# Mutating a minibinder against a DUF1797 protein

The target was a DUF1797 domain-containing protein from Planococcaceae.

Target sequence: MSIDYIQKSLETMRYFEKASISETFSNGGTDSYTVHYIHDNLQYEVQCSANEEIILFDSVEAASEWIHIKTNSPATQN

Starting binder sequence: SAADVSPDERKEIIQAAKNKVEWVKENLKGKVAKRQLKEYEELVRRLEAGDKEYLDYAVHMWGIDKAAN

Predicted structure:
Amino acid sequence: MSIDYIQKSLETMRYFEKASISETFSNGGTDSYTVHYIHDNLQYEVQCSANEEIILFDSVEAASEWIHIKTNSPATQN
Amino acid sequence: SAADVSPDERKEIIQAAKNKVEWVKENLKGKVAKRQLKEYEELVRRLEAGDKEYLDYAVHMWGIDKAAN
Repeated sequence: MSIDYIQKSLETMRYFEKASISETFSNGGTDSYTVHYIHDNLQYEVQCSANEEIILFDSVEAASEWIHIKTNSPATQN
Repeated sequence: SAADVSPDERKEIIQAAKNKVEWVKENLKGKVAKRQLKEYEELVRRLEAGDKEYLDYAVHMWGIDKAAN
């Protein structure tokens, strides 16, 4: 999954306020990451499906890079 | 844009939204699944009602590979 695709998806969430819908990114394994944009806070909220932890990012670049690493890394530290 | 979507593309987008609802039911659990199910069910309802903002969203999100208009 390319970082350009992730970035465009996140930008779309930010652009649309009423229709903004969360999107799930996965690496094809057991881990998936669901992201939505909080227009009130101007932040991306990323939630991991495995443990339901929430991580906040202030920028498209930070959120998309984190998601890209997580969805394309064959081995991640738990 | 939403204004340039053909009738056949509109039907495909609505079907894609319905397929996403089923994907969520089959693949996600817990609070994440509840949120996404609610969101995609609303998307289906809004698209069927002809809401142009929701159609424009769907074109941007799923039309990325098609060079959305």

Every structure and outcome here was computed, not measured in a lab.

## Round 1: Y54→V

In the predictions, the binder mutation Y54→V appeared to be neutral. The tyrosine, on helix 3, had rested against the target's K18 and A19 and hydrogen-bonded to the K18 backbone. Valine only grazed A19, and contacts with target I21 and Y5 slipped elsewhere. The tyrosine's interactions therefore seemed dispensable, but with nothing gained, the starting design stayed.

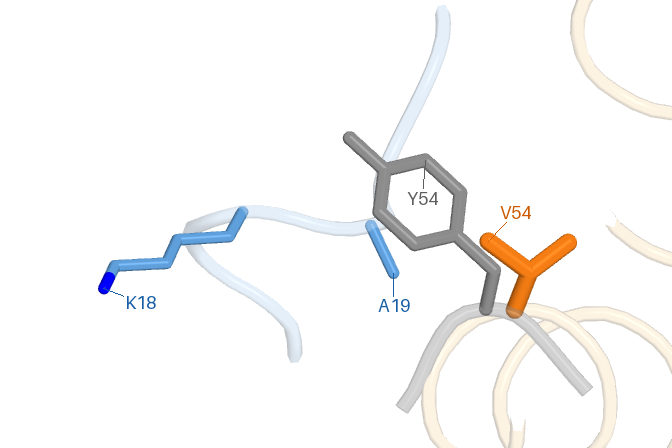
Y54→V beside target K18 and A19, with the old side chain in gray, the new one in orange and target residues in blue. Each close-up shows one of several predicted models, with close polar atoms joined by dashes; the discussion ignores those that don't recur across predictions.

## Round 2: Y54→M

The Y54→M variant was predicted to bind about as well as the starting design, and was not kept. It could not be placed reliably on the target, so whether flexible methionine replaced the ring's contacts with target K18 and A19 remained unclear.

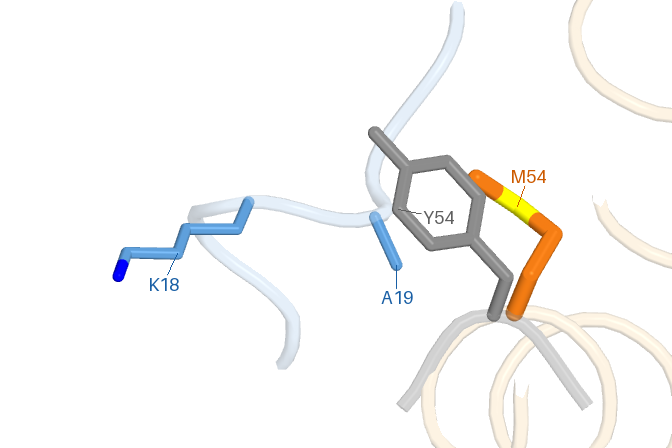
Y54→M with target residues K18 and A19.

## Round 3: V32→M

Compared with the starting design, V32→M produced equivalent predicted binding. Valine, on binder helix 2, had sat against T34 and Q47 in the target's strands. The variant's modelled placement was too uncertain to show what the longer side chain did there, and valine stayed.

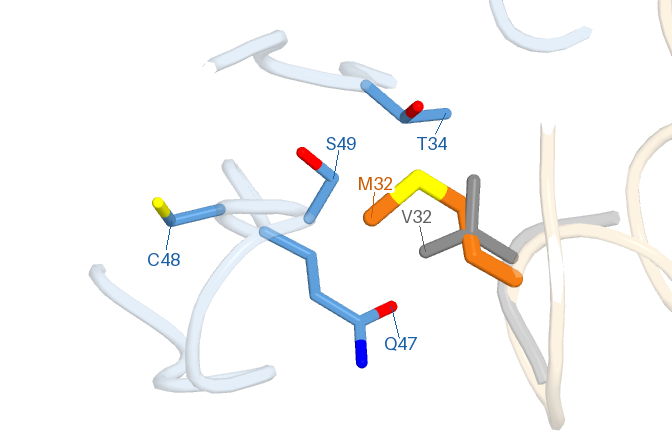
V32→M with target residues T34, Q47, C48 and S49.

## Round 4: Y57→K

Predicted binding worsened with Y57→K, which was dropped. This helix 3 tyrosine had touched target T12, F16, A19, S20 and I21 and hydrogen-bonded to the I21 backbone. The variant gave no trustworthy binding arrangement, but a slender, charged lysine was probably a poor substitute for a broad ring on this partly hydrophobic surface.

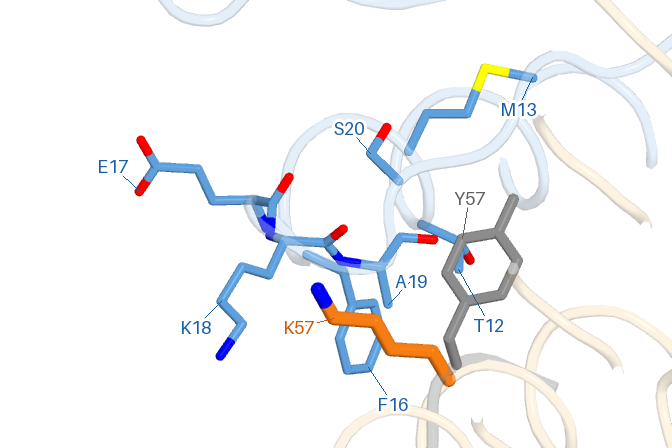
Y57→K laid onto the earlier design's pose, with target residues including T12, F16, A19 and S20.

## Round 5: Y40→R

According to the modelling, Y40→R appeared to boost binding. The helix 2 tyrosine had touched target I21 and hydrogen-bonded to E23. Arginine kept the I21 contact, formed a salt bridge with E23 and added a hydrogen bond to the target's S22 backbone. Its long, positively charged side chain plausibly suited a spot where a hydrophobic residue lay near an acid.

Elsewhere, binder E53 gained a hydrogen bond to the target's E17 backbone, while binder Q36 lost its bond to the S22 backbone and its contact with target T34. This variant became the best design so far.

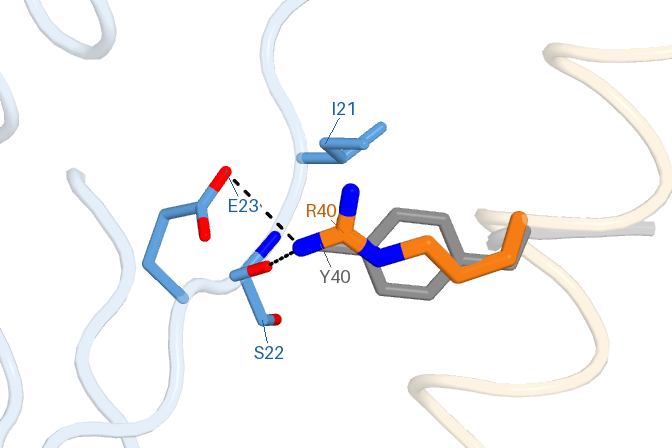
Y40→R with target residues I21, S22 and E23.

## Round 6: V32→I/E39→Q

The V32→I/E39→Q variant was predicted to bind worse than the best design so far, and was set aside. Both helix 2 positions kept their partners: isoleucine met target T34 and Q47, while glutamine touched target I21 and hydrogen-bonded to S22. Other contacts grew along the target's strands but thinned at its loop residues E17 and K18. These mixed shifts gave no clear explanation, and neither mutation could be blamed alone.

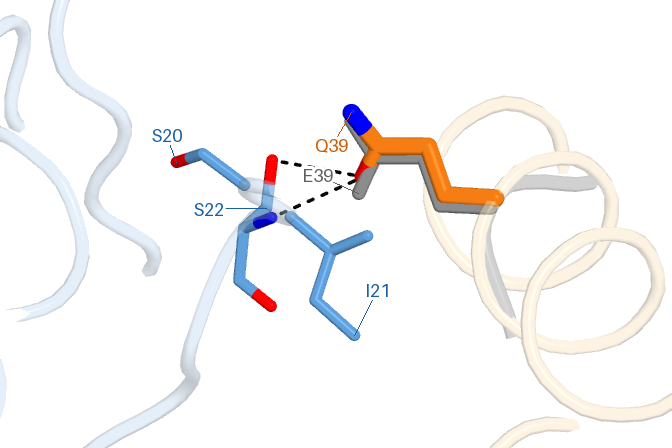
E39→Q with target residues S20, I21 and S22.

## Round 7: V32→S

Against the best design so far, V32→S produced tighter predicted binding, and it was carried forward with Y40→R. Valine had touched target T34 and Q47, whereas serine touched only T34. Binder R35 also lost its hydrogen bond to target H36. A small polar side chain may have suited these polar neighbors, but the contacts did not explain the gain.

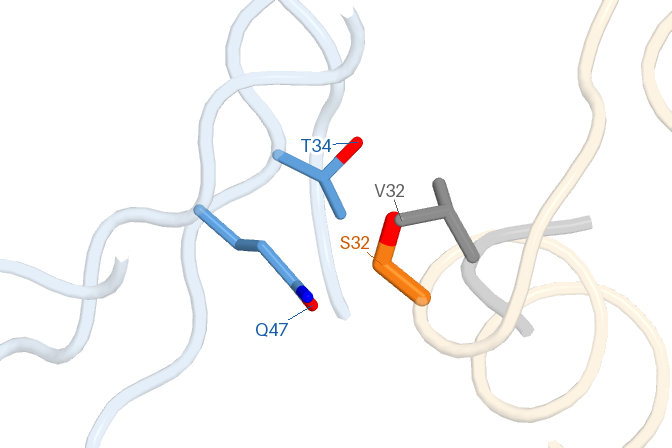
V32→S with target residues T34 and Q47.

## Round 8: R35→S

Computed binding worsened sharply with R35→S, so arginine stayed. It had reached from helix 2 to lie against target H36, while the much shorter serine found no lasting partner. Binder S32 also lost its contact with target T34, and binder Q36 its packing against target S22. The arginine may have helped seat this whole stretch of helix on the strands.

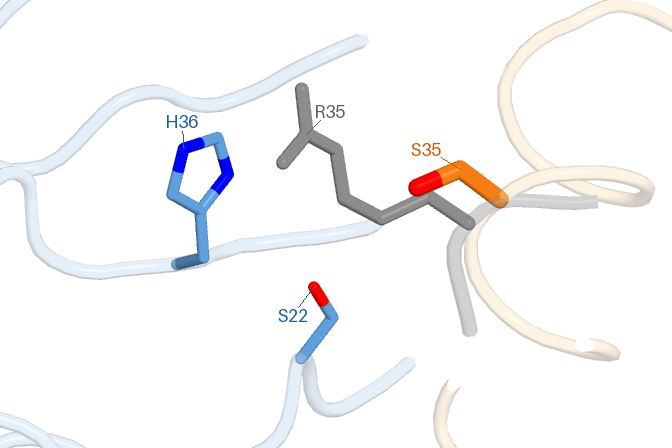
R35→S with target residues S22 and H36.

## Round 9: K20→E/L43→S

In the calculations, K20→E/L43→S appeared to compromise binding, and the pair was discarded. Binder position 20, on helix 1, had no stable target contact with either side chain. On helix 2, serine gave up leucine's hydrophobic contact with target I21, although binder Y57 and M61 gained contacts. Losing the leucine was a plausible cause, but the charge reversal at position 20 could also have mattered.

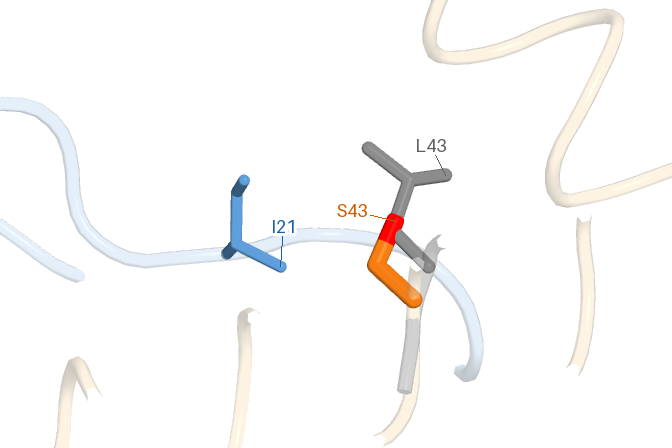
L43→S with target residue I21.

## Round 10: A68→V

The A68→V variant was modelled as binding the target worse, and alanine was retained. Both side chains touched target Y5 from the end of helix 3, and binder R35 and Y57 even gained hydrogen bonds. The contacts did not account for the decline, though valine's branched side chain generally fits a helix less well than alanine's methyl group.

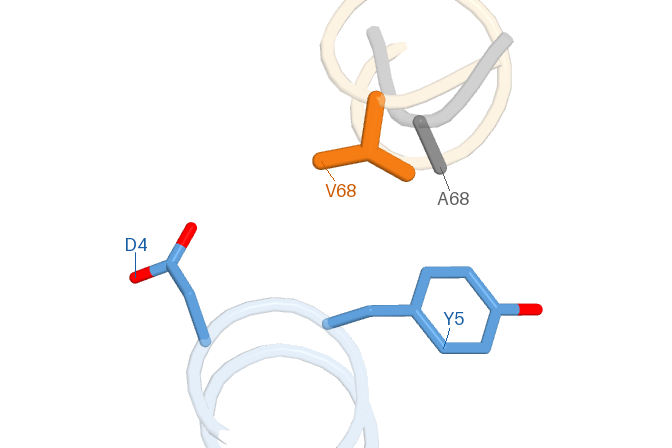
A68→V with target residues D4 and Y5.

## Round 11: Q36→L

Relative to the best design so far, Q36→L produced far looser predicted binding and was rejected. The helix 2 glutamine had rested against target S22 and hydrogen-bonded to T24. Leucine kept the S22 contact, but its nonpolar side chain could not make the bond. Binder L28 and S32 also lost touch with target T24 and T34, respectively, although binder R35 regained its bond to target H36. Glutamine's amide probably helped anchor this region to the hydroxyl-rich strands.

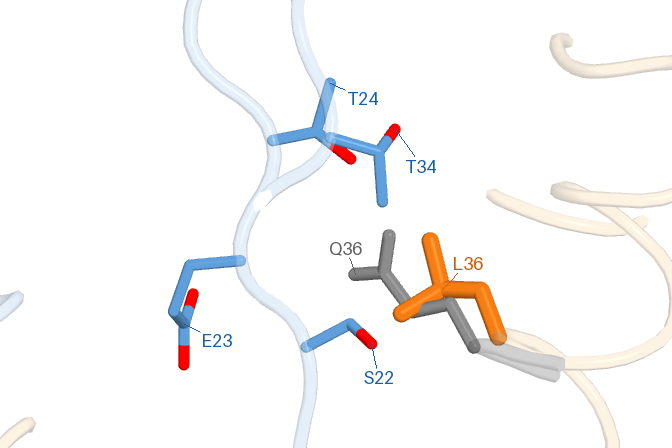
Q36→L with target residues S22, E23, T24 and T34.

## Round 12: I64→L

Predicted binding improved with I64→L, which joined the best design so far. Both isomers reached from helix 3 to Y5 and K8 on a target helix, and the only new contact was a distant hydrogen bond between binder S32 and target Q47. Leucine's shape or its stronger preference for helices may have helped, but the local contacts did not show why.

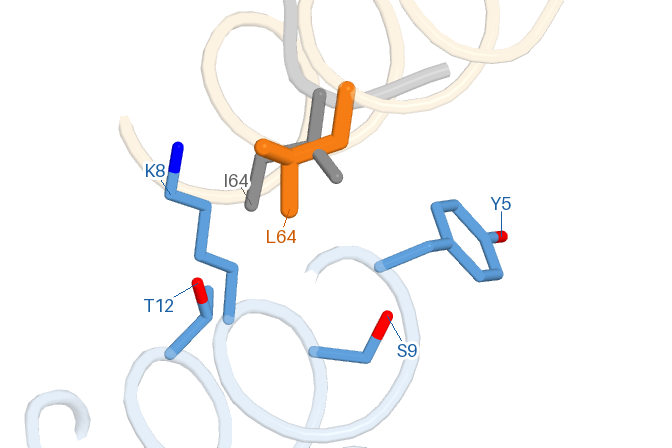
I64→L with target residues Y5, K8, S9 and T12.

## Round 13: L43→Y/E53→D

By the predictions, L43→Y/E53→D appeared to weaken binding, and neither mutation was kept. Tyrosine touched target I21 as leucine had. On helix 3, E53 had lain along target F16, K18 and A19 and hydrogen-bonded to the backbone of E17, K18 and A19. Aspartate, one carbon shorter, only touched K18. Binder L28 and S32 also lost contacts, while H60 and M61 gained some. The shorter reach was a likely contributor, though the paired change left that unproven.

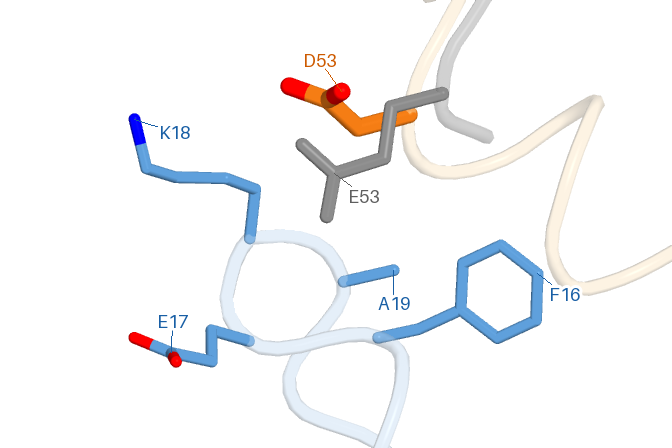
E53→D with target residues F16, E17, K18 and A19.

## Round 14: S32→H/D56→M

The S32→H/D56→M variant was predicted to bind far worse and went no further. Histidine kept serine's contact and hydrogen bond with target Q47 but lost T34. On helix 3, methionine leaned against target F16, as aspartate had. With contacts also gained elsewhere, these modest changes did not explain so large a drop or show which mutation caused it.

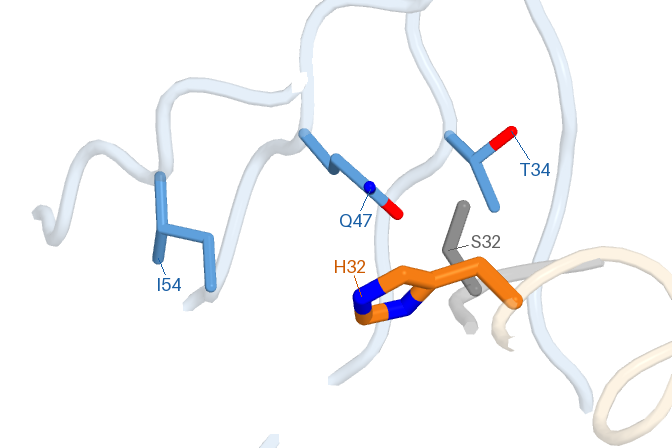
S32→H with target residues T34, Q47 and I54.

## Round 15: E53→A

Compared with the best design so far, E53→A produced looser computed binding, so glutamate stayed. Alanine merely brushed target F16 and A19, and the hydrogen bonds to the backbone of E17, K18 and A19 vanished. Binder Y54 lost its packing against K18, while contacts shifted at binder R35 and Y57. Together with the aspartate variant, this suggested that the target loop favored a side chain both long and polar enough to bond with its backbone.

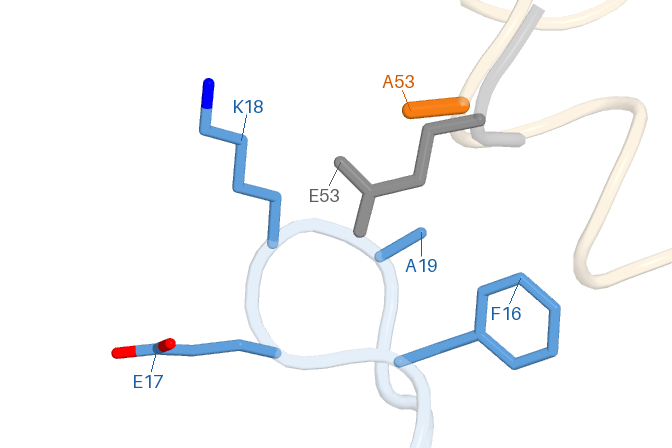
E53→A with target residues F16, E17, K18 and A19.

## Round 16: R46→M/H60→V

Modelled binding improved with R46→M/H60→V, and both mutations were kept. Position 46, on helix 2, made no persistent target contact before or after. On helix 3, valine touched target T12, as histidine had. The only new interaction was a salt bridge from the binder's loop residue D51 to target K18. Removing arginine's positive charge might have favored that pairing, or valine might have fitted T12 better, but their effects could not be separated.

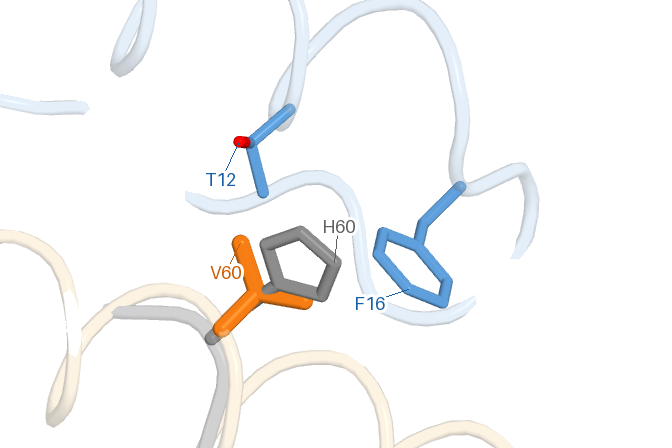
H60→V with target residues T12 and F16.

## The final design: V32→S/Y40→R/R46→M/H60→V/I64→L

The best design overall carried these five mutations. It was predicted to bind far better than the starting design, with a confidently modelled interface.

Final binder sequence: SAADVSPDERKEIIQAAKNKVEWVKENLKGKSAKRQLKEREELVRMLEAGDKEYLDYAVVMWGLDKAAN

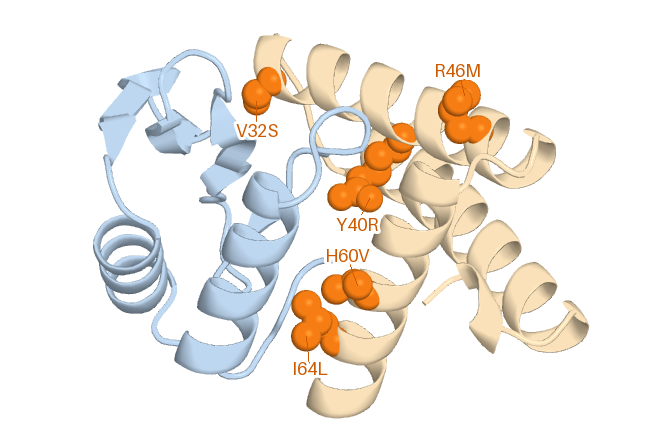
The final complex, with the target in pale blue, the binder in pale orange and side chains that differ from the start as orange spheres.

## What this target wants from a binder

Along the target's strands, the predictions favored a largely polar helix 2. Binder R35 lay against target H36, and binder Q36 hydrogen-bonded to target T24. Arginine was preferred to tyrosine at position 40, opposite target E23, and serine did best of the residues tried at position 32. Binder E39 and L43 helped cover target I21, though neither was mutated alone.

At the target's F16–I21 loop, the predictions favored a long acidic side chain at binder position 53 for backbone hydrogen bonds, and an aromatic ring over lysine at 57. Position 54 was more tolerant. Against the target's helix, they favored nonpolar residues of particular shapes: leucine at 64, alanine at 68 and, at least alongside M46, valine at 60.

The changes to avoid, by these predictions, were above all shortening binder R35 to serine, replacing Q36 with nonpolar leucine, and combining S32→H with D56→M. Trimming E53, putting lysine at 57 or placing valine at 68 also weakened predicted binding.